Side-chain changes in a nanobody designed against a DUF503 protein

The target is a bacterial DUF503 domain-containing protein, or possibly one domain of it.

Target sequence: MTAVGLLTVDLQIPGSRSLKSKRKVVKSIVARLRQRFNVAVAEVDYLDKWQRCLIGVSAVSNDARHVDSQLRKALDSIEGMGLAVILDFEIEIL

Starting nanobody, numbered sequentially like the target: QVQLQESGGGLVQPGGSLRLSCAASGSDVSIMTVGWYRQPPGKQREWVATINIRGQTAYADSVKGRFAISRDNAKNTVYLQMNDLKPEDTAVYYCNAFEGADRSWGQGTQVTVSS

The predicted pose of the binder on its target:
């Protein structure tokens, strides 16, 4: 039984005044998530905005509860990094 | 389980001001991210402003410089000060609070900006 989940997280990066400074923060968030969790991660929207990004995080497992748990922990990890303000999120188990 | 109640909406002329309140019970706003959203007539709900547990704030471009979000931990309440109001600010305003993935919504308060 393959279970797939998607977390999307809408972020504002305070004090960022260029695409370069935003991308540095986004790369840090992405790298730290990939290092800690067995997930695929990418910036998926607002690529041209200096302070805004949408990050997608996906997980796959044989257990939907595990997928949900991993995505919730990934969300907590983003909050704990303190690098961005979480505006909104959604977790969907497919 | 946090419960949220908005208040402070009403009818105001363009250029006017209102302060919305989001009063929480059942948990502390100091450990939550609290946001204001609005749903204009016939449109989807859209994000307005956010304050997080560190006191960092974020604003939608359409309200930046006119709206200010703040938190009073002693009253367990988050405020949205809305200045220089415009007809396009007309909407039902909702507060939302979350800790991790646990989230609650208020019932909404109507703001109407009309001459």
């Amino acid at each position: 039984m393959t279970a797939v989940g998607l977390l999307t997280v809408d972020l504002q990066i305070p004090g960022s005044r260029s695409l370069k400074s935003k991308r540095k923060v986004v790369k840090s968030i992405v790298a730290r998530l990939r290092q800690r969790f067995n997930v695929a991660v990418a910036e998926v929207d607002y690529l041209d905005k200096w302070q805004r990004c949408l990050i997608g995080v996906s997980a796959v497992s044989n257990d939907a509860r595990h997928v949900d748990s991993q995505l919730r922990k990934a969300l907590d990890s983003i909050e704990g990094m303190g690098l961005a303000v979480i505006l909104d999120f959604e977790i969907e188990i497919l | 389980q946090v419960q949220l109640q908005e208040s402070g909406g009403g009818l105001v002329q363009p250029g006017g001001s209102l302060r919305l309140s989001c009063a929480a019970s059942g948990s502390d706003v100091s450990i939550m991210t609290v946001g204001w959203y609005r749903q204009p007539p016939g449109k989807q709900r859209e994000w307005v402003a956010t304050i997080n547990i560190r006191g960092q704030t974020a604003y939608a471009d359409s309200v930046k410089g006119r709206f200010a979000i703040s938190r009073d931990n002693a009253k367990n309440t988050v405020y949205l000060q809305m200045n220089d109001l415009k007809p396009e600010d007309t909407a039902v305003y909702y507060c939302n609070a979350f800790e991790g993935a646990d989230r609650s919504w208020g019932q909404g308060t109507q703001v109407t900006v009309s001459s």

All structures and outcomes here reflect how a computational model sees the interface, and none is a laboratory measurement.

The first candidate makes R54N/G100P/A101R/R103A in the starting binder. In CDR2, R54 forms a salt bridge and a backbone hydrogen bond with target E79. In CDR3, G100 grazes target L75, D76 and F89, A101 rests on R72 and F89, and R103 pairs with D88 while gripping F89. Incorporating these changes is predicted to reduce affinity sharply. The binder docks differently, with N54 bonding to target E90, R101 brushing Y46 and R52, and P100 and A103 making no lasting contact. Losing both salt bridges may contribute, though no single change can be blamed.

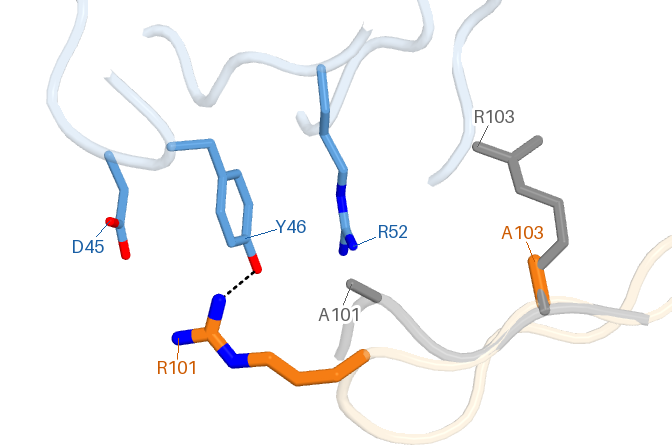
A101R/R103A near target D45, Y46 and R52, with the old binder laid onto the new pose; old side chains are gray, new ones orange and target residues blue. Throughout, dashed lines are the polar contacts of just the one model drawn; the text goes by what most predictions agree on, which may be fewer bonds.

The next candidate is N52D/Q56M/E99Q/R103K. Binder N52 lightly touches target E79, A84 and V85, Q56 lies on V85, E99 has no stable partner, and R103 holds D88 and F89. Put simply, the set is expected to leave the binder sticking about as tightly as before. K103 adds a salt bridge to target E90 and M56 settles on P14, but binder R54 trades E79 for the backbone of G82 and A84. Gains and losses may cancel, and the starting design remains the current lead.

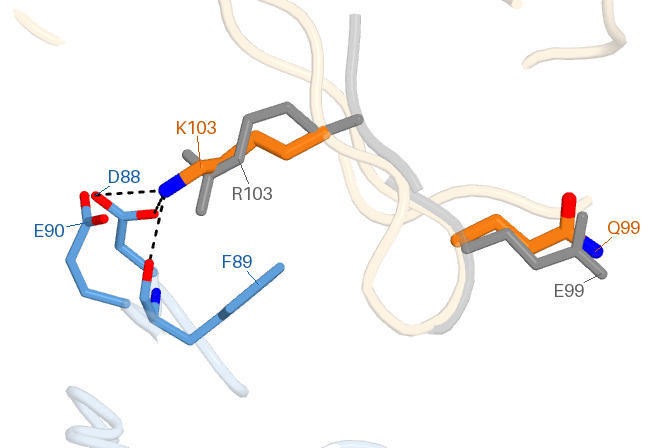
R103K/E99Q with target D88, F89 and E90.

R54H replaces only the CDR2 arginine that binds E79, on the target's helix. The prediction for this binder is tighter binding, and it becomes the current lead. H54 gives up the salt bridge but keeps the hydrogen bond to the E79 backbone, and it lies against target G80 and G82. Binder T33 and I53 now engage E79, while Q56 moves from V85 to the G82 backbone. Glycines leave the main chain exposed, and a compact ring probably fits that surface better than a long, flexible arginine.

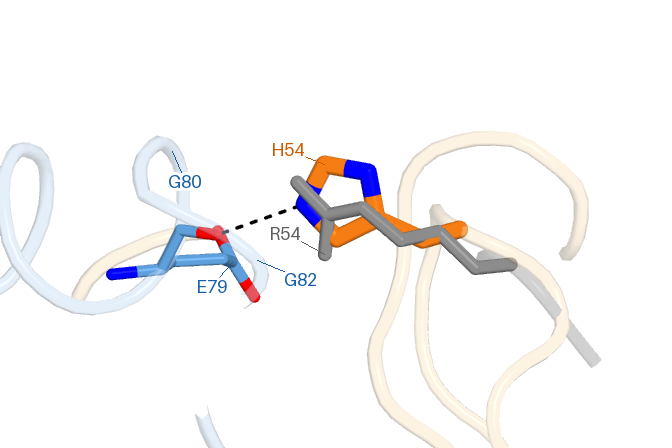
R54H with target E79, G80 and G82.

R103K alone shortens the CDR3 residue that pairs with target D88, packs against F89 and bonds to its backbone. Once this change is made, the modelled interaction is strengthened, so it joins R54H in the current lead. K103 preserves those contacts and also reaches target E90, while binder F98 extends onto L87 and D88. The lysine's amino group seems well placed to serve both acidic residues.

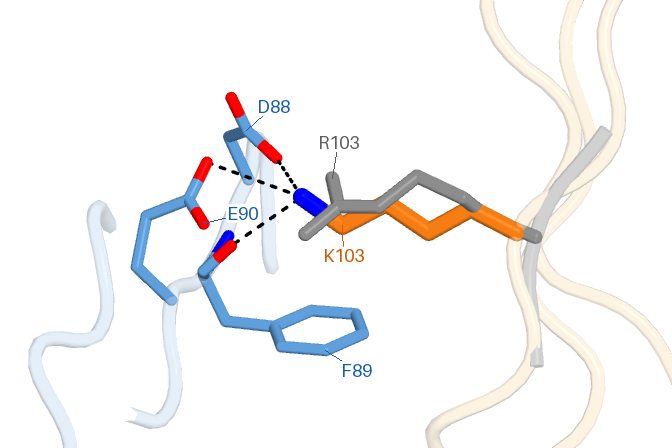
R103K with target D88, F89 and E90.

I53V trims the CDR2 isoleucine lying against target E79. The result is likely a poorer binder than the current lead, by prediction. V53 still meets E79, but binder H54 slips off G80 and G82, and F98 loses D88. The isoleucine may help to seat the neighboring histidine.

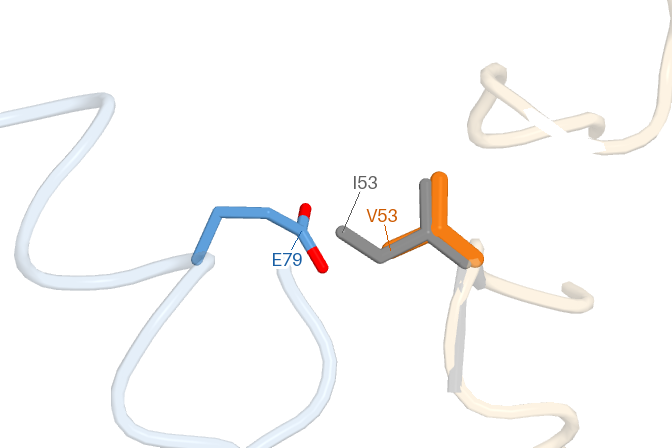
I53V with target E79.

H54N/Q56D/A58T/F98M alters both CDR2 and CDR3. Binder H54 covers target E79, G80 and G82, Q56 bonds to the G82 backbone, A58 sits on Q12 and V85, and F98 spans the strand from I86 to F89. With these changes, the binder is predicted to hold the target far less firmly. No reliable arrangement of the complex emerges. Removing the histidine and phenylalanine rings could be costly, but their effects cannot be separated from the rest.

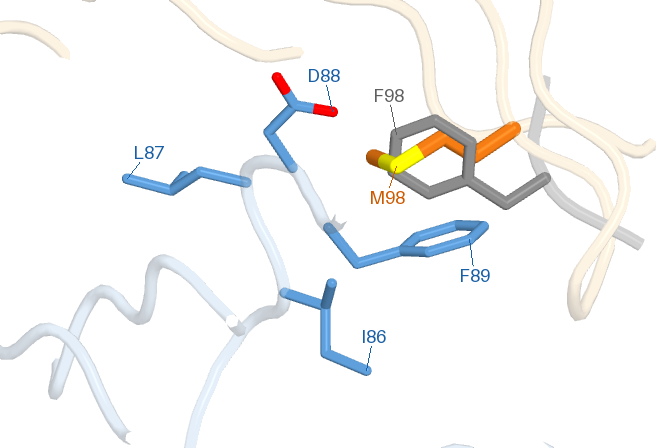
F98M with target I86, L87, D88 and F89.

N52I puts a branched hydrophobic group in CDR2, where asparagine only skims target A84 and V85. Incorporating it is expected to lower affinity greatly. I52 hardly reaches V85, while binder T33 and I53 lose E79 and T50 loses V85. New contacts from binder W47 to target R52 and binder N96 to target D88 do not compensate. The small polar residue may matter chiefly by letting its neighbors sit correctly.

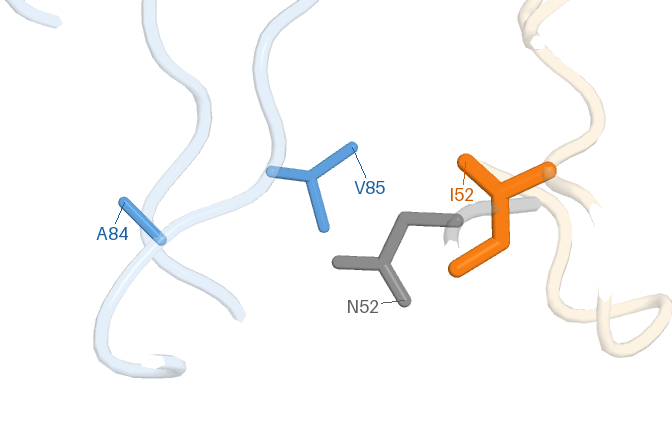
N52I with target A84 and V85.

T57L changes a CDR2 residue in only glancing contact with target P14 and V85. In short, the modelled binder sticks much as before, and the current lead is kept. L57 is just as peripheral as the threonine, which probably explains the indifference.

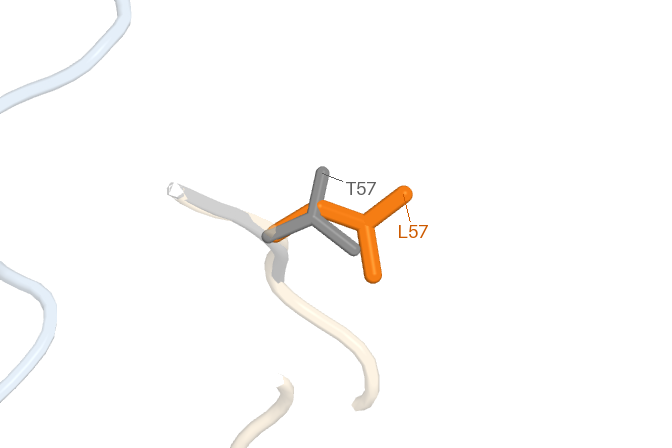
T57L, with no target residue close enough to be drawn.

T33Y enlarges the CDR1 residue that hydrogen-bonds to target E79. This binder is computed to bind far more loosely. Y33 retains a bond to E79 and packs against it and I86, but the binder shifts. Its I53 loses E79, H54 loses the E79 backbone, and framework Y37 loses the L87 backbone. The tyrosine appears too long to make its bond without displacing the surrounding interface.

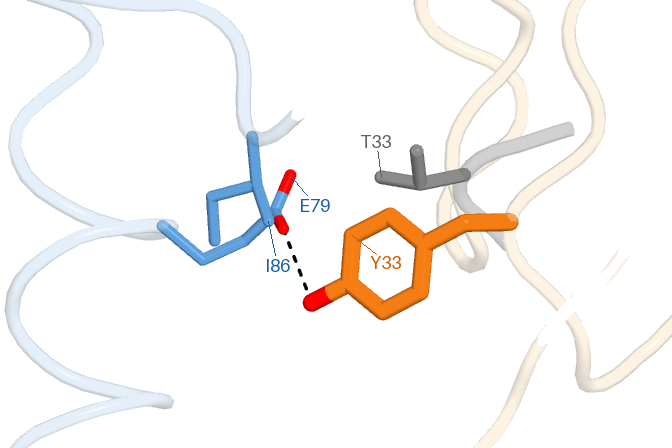
T33Y with target E79 and I86.

I53L swaps the isoleucine on target E79 for its isomer. Once it is made, the predicted interaction is undermined. L53 still touches E79, yet binder H54 again leaves G80 and G82, and F98 leaves D88. Since valine causes the same losses, the position seems to need both the length and the branching of isoleucine.

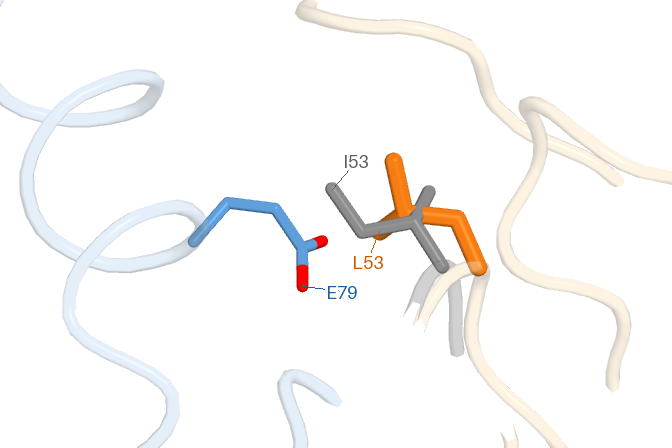
I53L with target E79.

T50I makes the CDR2 residue resting on target V85 larger and wholly nonpolar. The model rates this a poorer binder than the current lead. I50 keeps V85 and adds L87, so the contacts do not explain the decline.

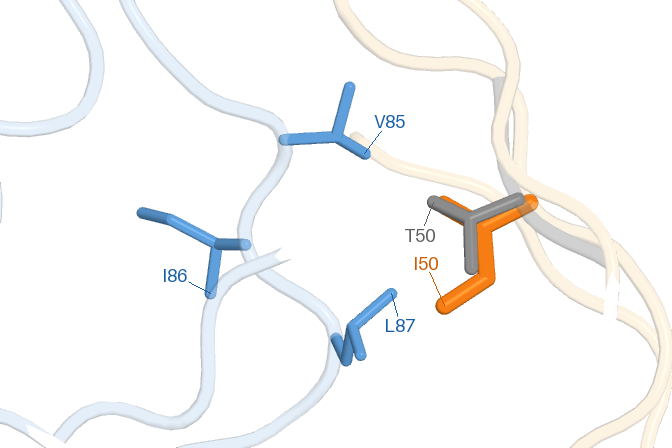
T50I with target V85, I86 and L87.

N52Y places an aromatic ring at the binder position that skims target A84 and V85. With it, the binder is expected to hold on far less firmly. The model finds no dependable way to dock it. Together with N52I, this suggests little tolerance for bulkier, more hydrophobic groups here.

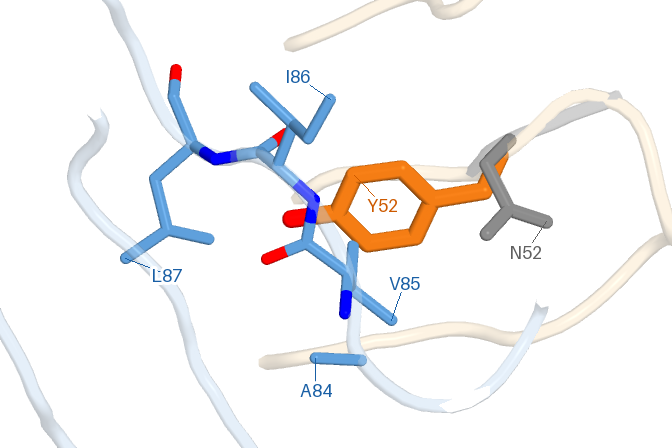
N52Y, laid onto the earlier design's pose, with target A84, V85, I86 and L87.

In T50I/N52K/A58S/K103R, the outgoing binder residues are T50 on target V85, N52 near A84 and V85, A58 on Q12 and V85, and K103 on D88, F89 and E90. Incorporating the set is predicted to cut affinity severely. K52 forms a salt bridge with target E79, S58 bonds to Q12, I50 moves to L87, and R103 lacks the bridge to E90. Meanwhile binder T33 and I53 lose E79, and H54 loses its bond to that backbone. The lysine may disrupt this cluster, although T50I and arginine at 103 are each less favorable in single comparisons too.

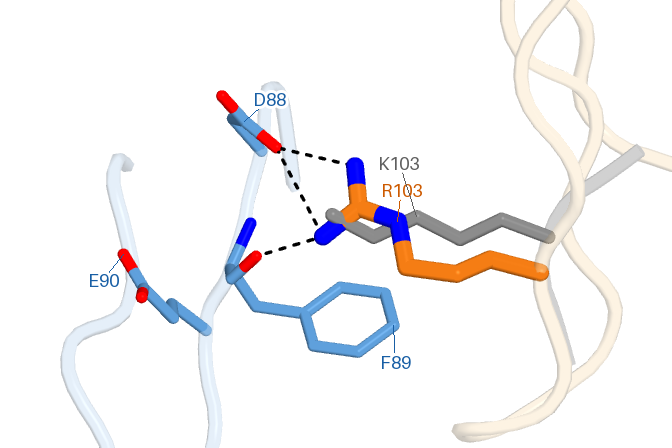
K103R with target D88, F89 and E90.

N52K/I53H/Y59R/F98W replaces binder N52 beside target A84 and V85, I53 on E79, Y59, whose backbone bonds to Q12, and F98 along I86 to F89. Put simply, the binder is predicted to stick much less tightly. Its placement is too uncertain for contacts to be read. Crowding is plausible, but the cause cannot be assigned.

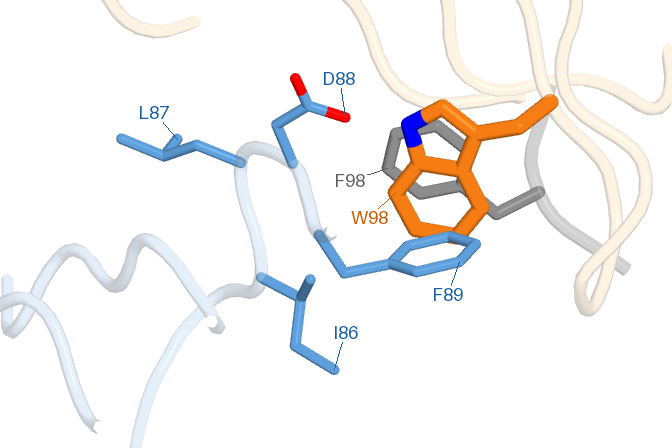
F98W with target I86, L87, D88 and F89.

T50W installs the largest side chain where binder threonine meets target V85. The forecast is much looser binding. No credible complex is obtained. As isoleucine costs something and tryptophan much more, space over this strand is probably limited.

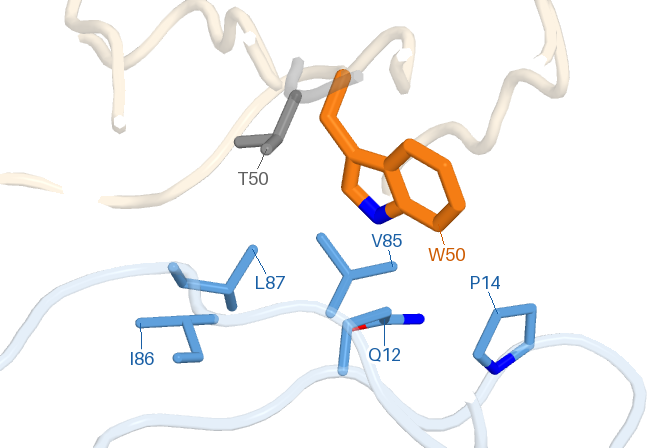
T50W with target Q12, P14, V85, I86 and L87.

M32L/T33N/Q56M/T57L spans CDR1 and CDR2. Binder M32 has no persistent contact, T33 bonds to target E79, Q56 bonds to the G82 backbone, and T57 grazes P14 and V85. Once these changes are made, the computed interaction is strengthened, and all are carried into the current lead. N33 keeps E79 and adds a hydrogen bond to the target's I86 backbone, while M56 spreads over P14, G82, A84 and V85. L32 and L57 gain no contacts. The amide bridging helix and strand and the methionine covering a nonpolar patch are plausible contributors, but neither is tested alone.

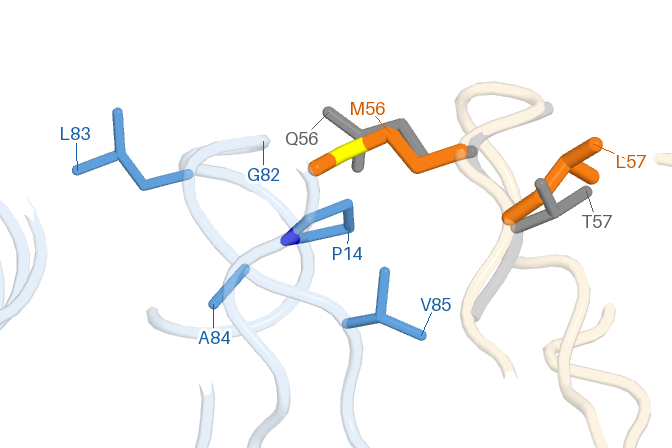
Q56M/T57L with target P14, G82, L83, A84 and V85.

N33D/N52Y/G100P/K103R follows. Binder N33 links target E79 and I86, N52 skims E79, A84 and V85, G100 lies near L75, D76 and F89, and K103 holds D88 and F89. This is predicted to be a far poorer binder than the current lead. It yields no trustworthy docking. N52Y has that effect alone in an earlier lead and may suffice, though aspartate beside target E79 could add repulsion.

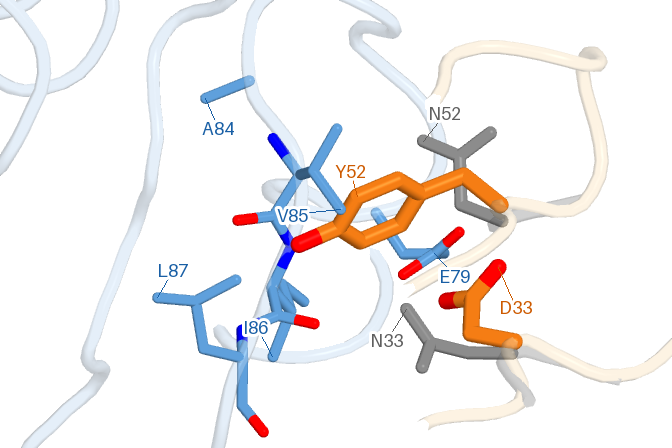
N52Y/N33D, laid onto the earlier design's pose, with target E79, A84, V85, I86 and L87.

H54T removes the binder ring that bonds to the target's E79 backbone and covers G80 and G82. With this change, the modelled binder holds the target less firmly. T54 only brushes E79 and G82, and a new contact between binder M56 and target L83 does not make up the difference. Threonine is probably too short to take over the histidine's role.

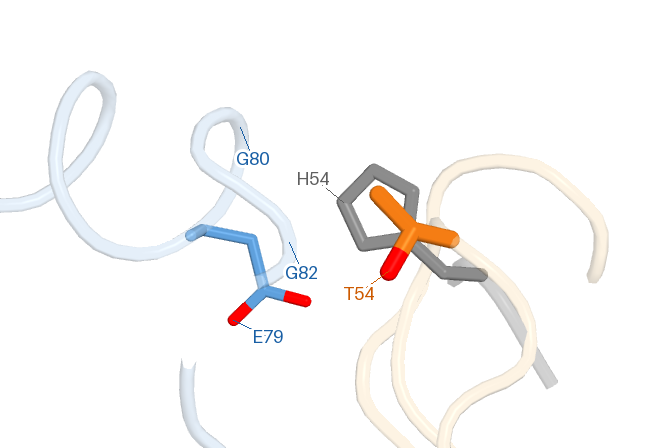
H54T with target E79, G80 and G82.

N33L exchanges the binder amide that bonds to target E79 and the I86 backbone for a hydrocarbon of similar size. Incorporating it is expected to reduce affinity substantially. L33 rests on I86 but can form neither hydrogen bond, while binder H54 loses G82 and F98 loses I86 and L87. Taken with T33Y, this suggests that the position must be both compact and polar.

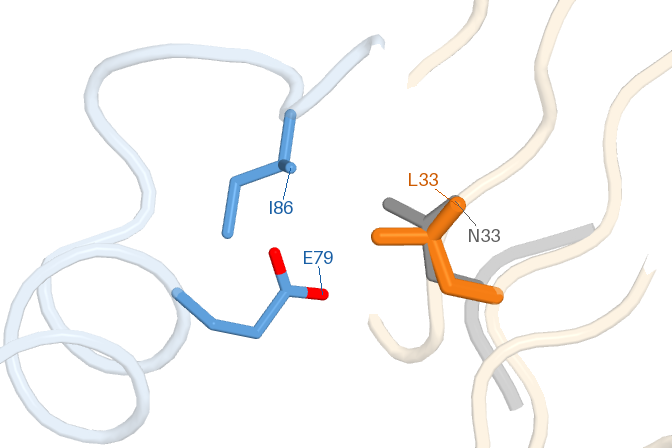
N33L with target E79 and I86.

The best design overall carries M32L/T33N/R54H/Q56M/T57L/R103K. It is predicted to bind far better than the starting nanobody, and its interface is modelled with confidence.

Final sequence: QVQLQESGGGLVQPGGSLRLSCAASGSDVSILNVGWYRQPPGKQREWVATINIHGMLAYADSVKGRFAISRDNAKNTVYLQMNDLKPEDTAVYYCNAFEGADKSWGQGTQVTVSS

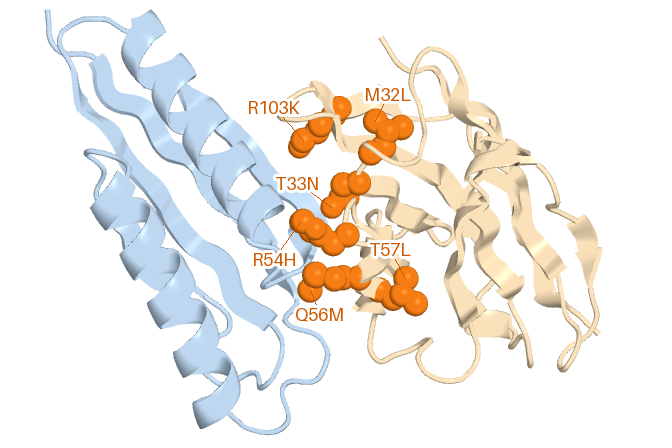
The whole final complex, with the target pale blue, the binder pale orange and side chains that differ from the start as orange spheres.

The predictions favor a binder that grips both the target's helix around E79 and its strand from V85 to F89. At the helix, they favor a compact hydrogen-bonding residue at binder position 33, isoleucine at 53, and histidine at 54 against the target's glycines. Along the strand, the favored designs keep a small T50 and A58 over V85, framework Y37 and W47 at L87, and F98 across I86 to F89, with A101 against R72 and F89. Lysine is preferred to arginine at binder position 103, beside target D88, although its bridge to E90 does not persist in the final model. Methionine at 56 appears to suit the patch around target P14, while position 57 accepts either threonine or leucine.

The predictions disfavor added bulk at binder positions 50 and 52, a large or nonpolar residue at 33, and even conservative replacements of I53. A new contact is of little modelled value if it unsettles the binder residues gathered around target E79.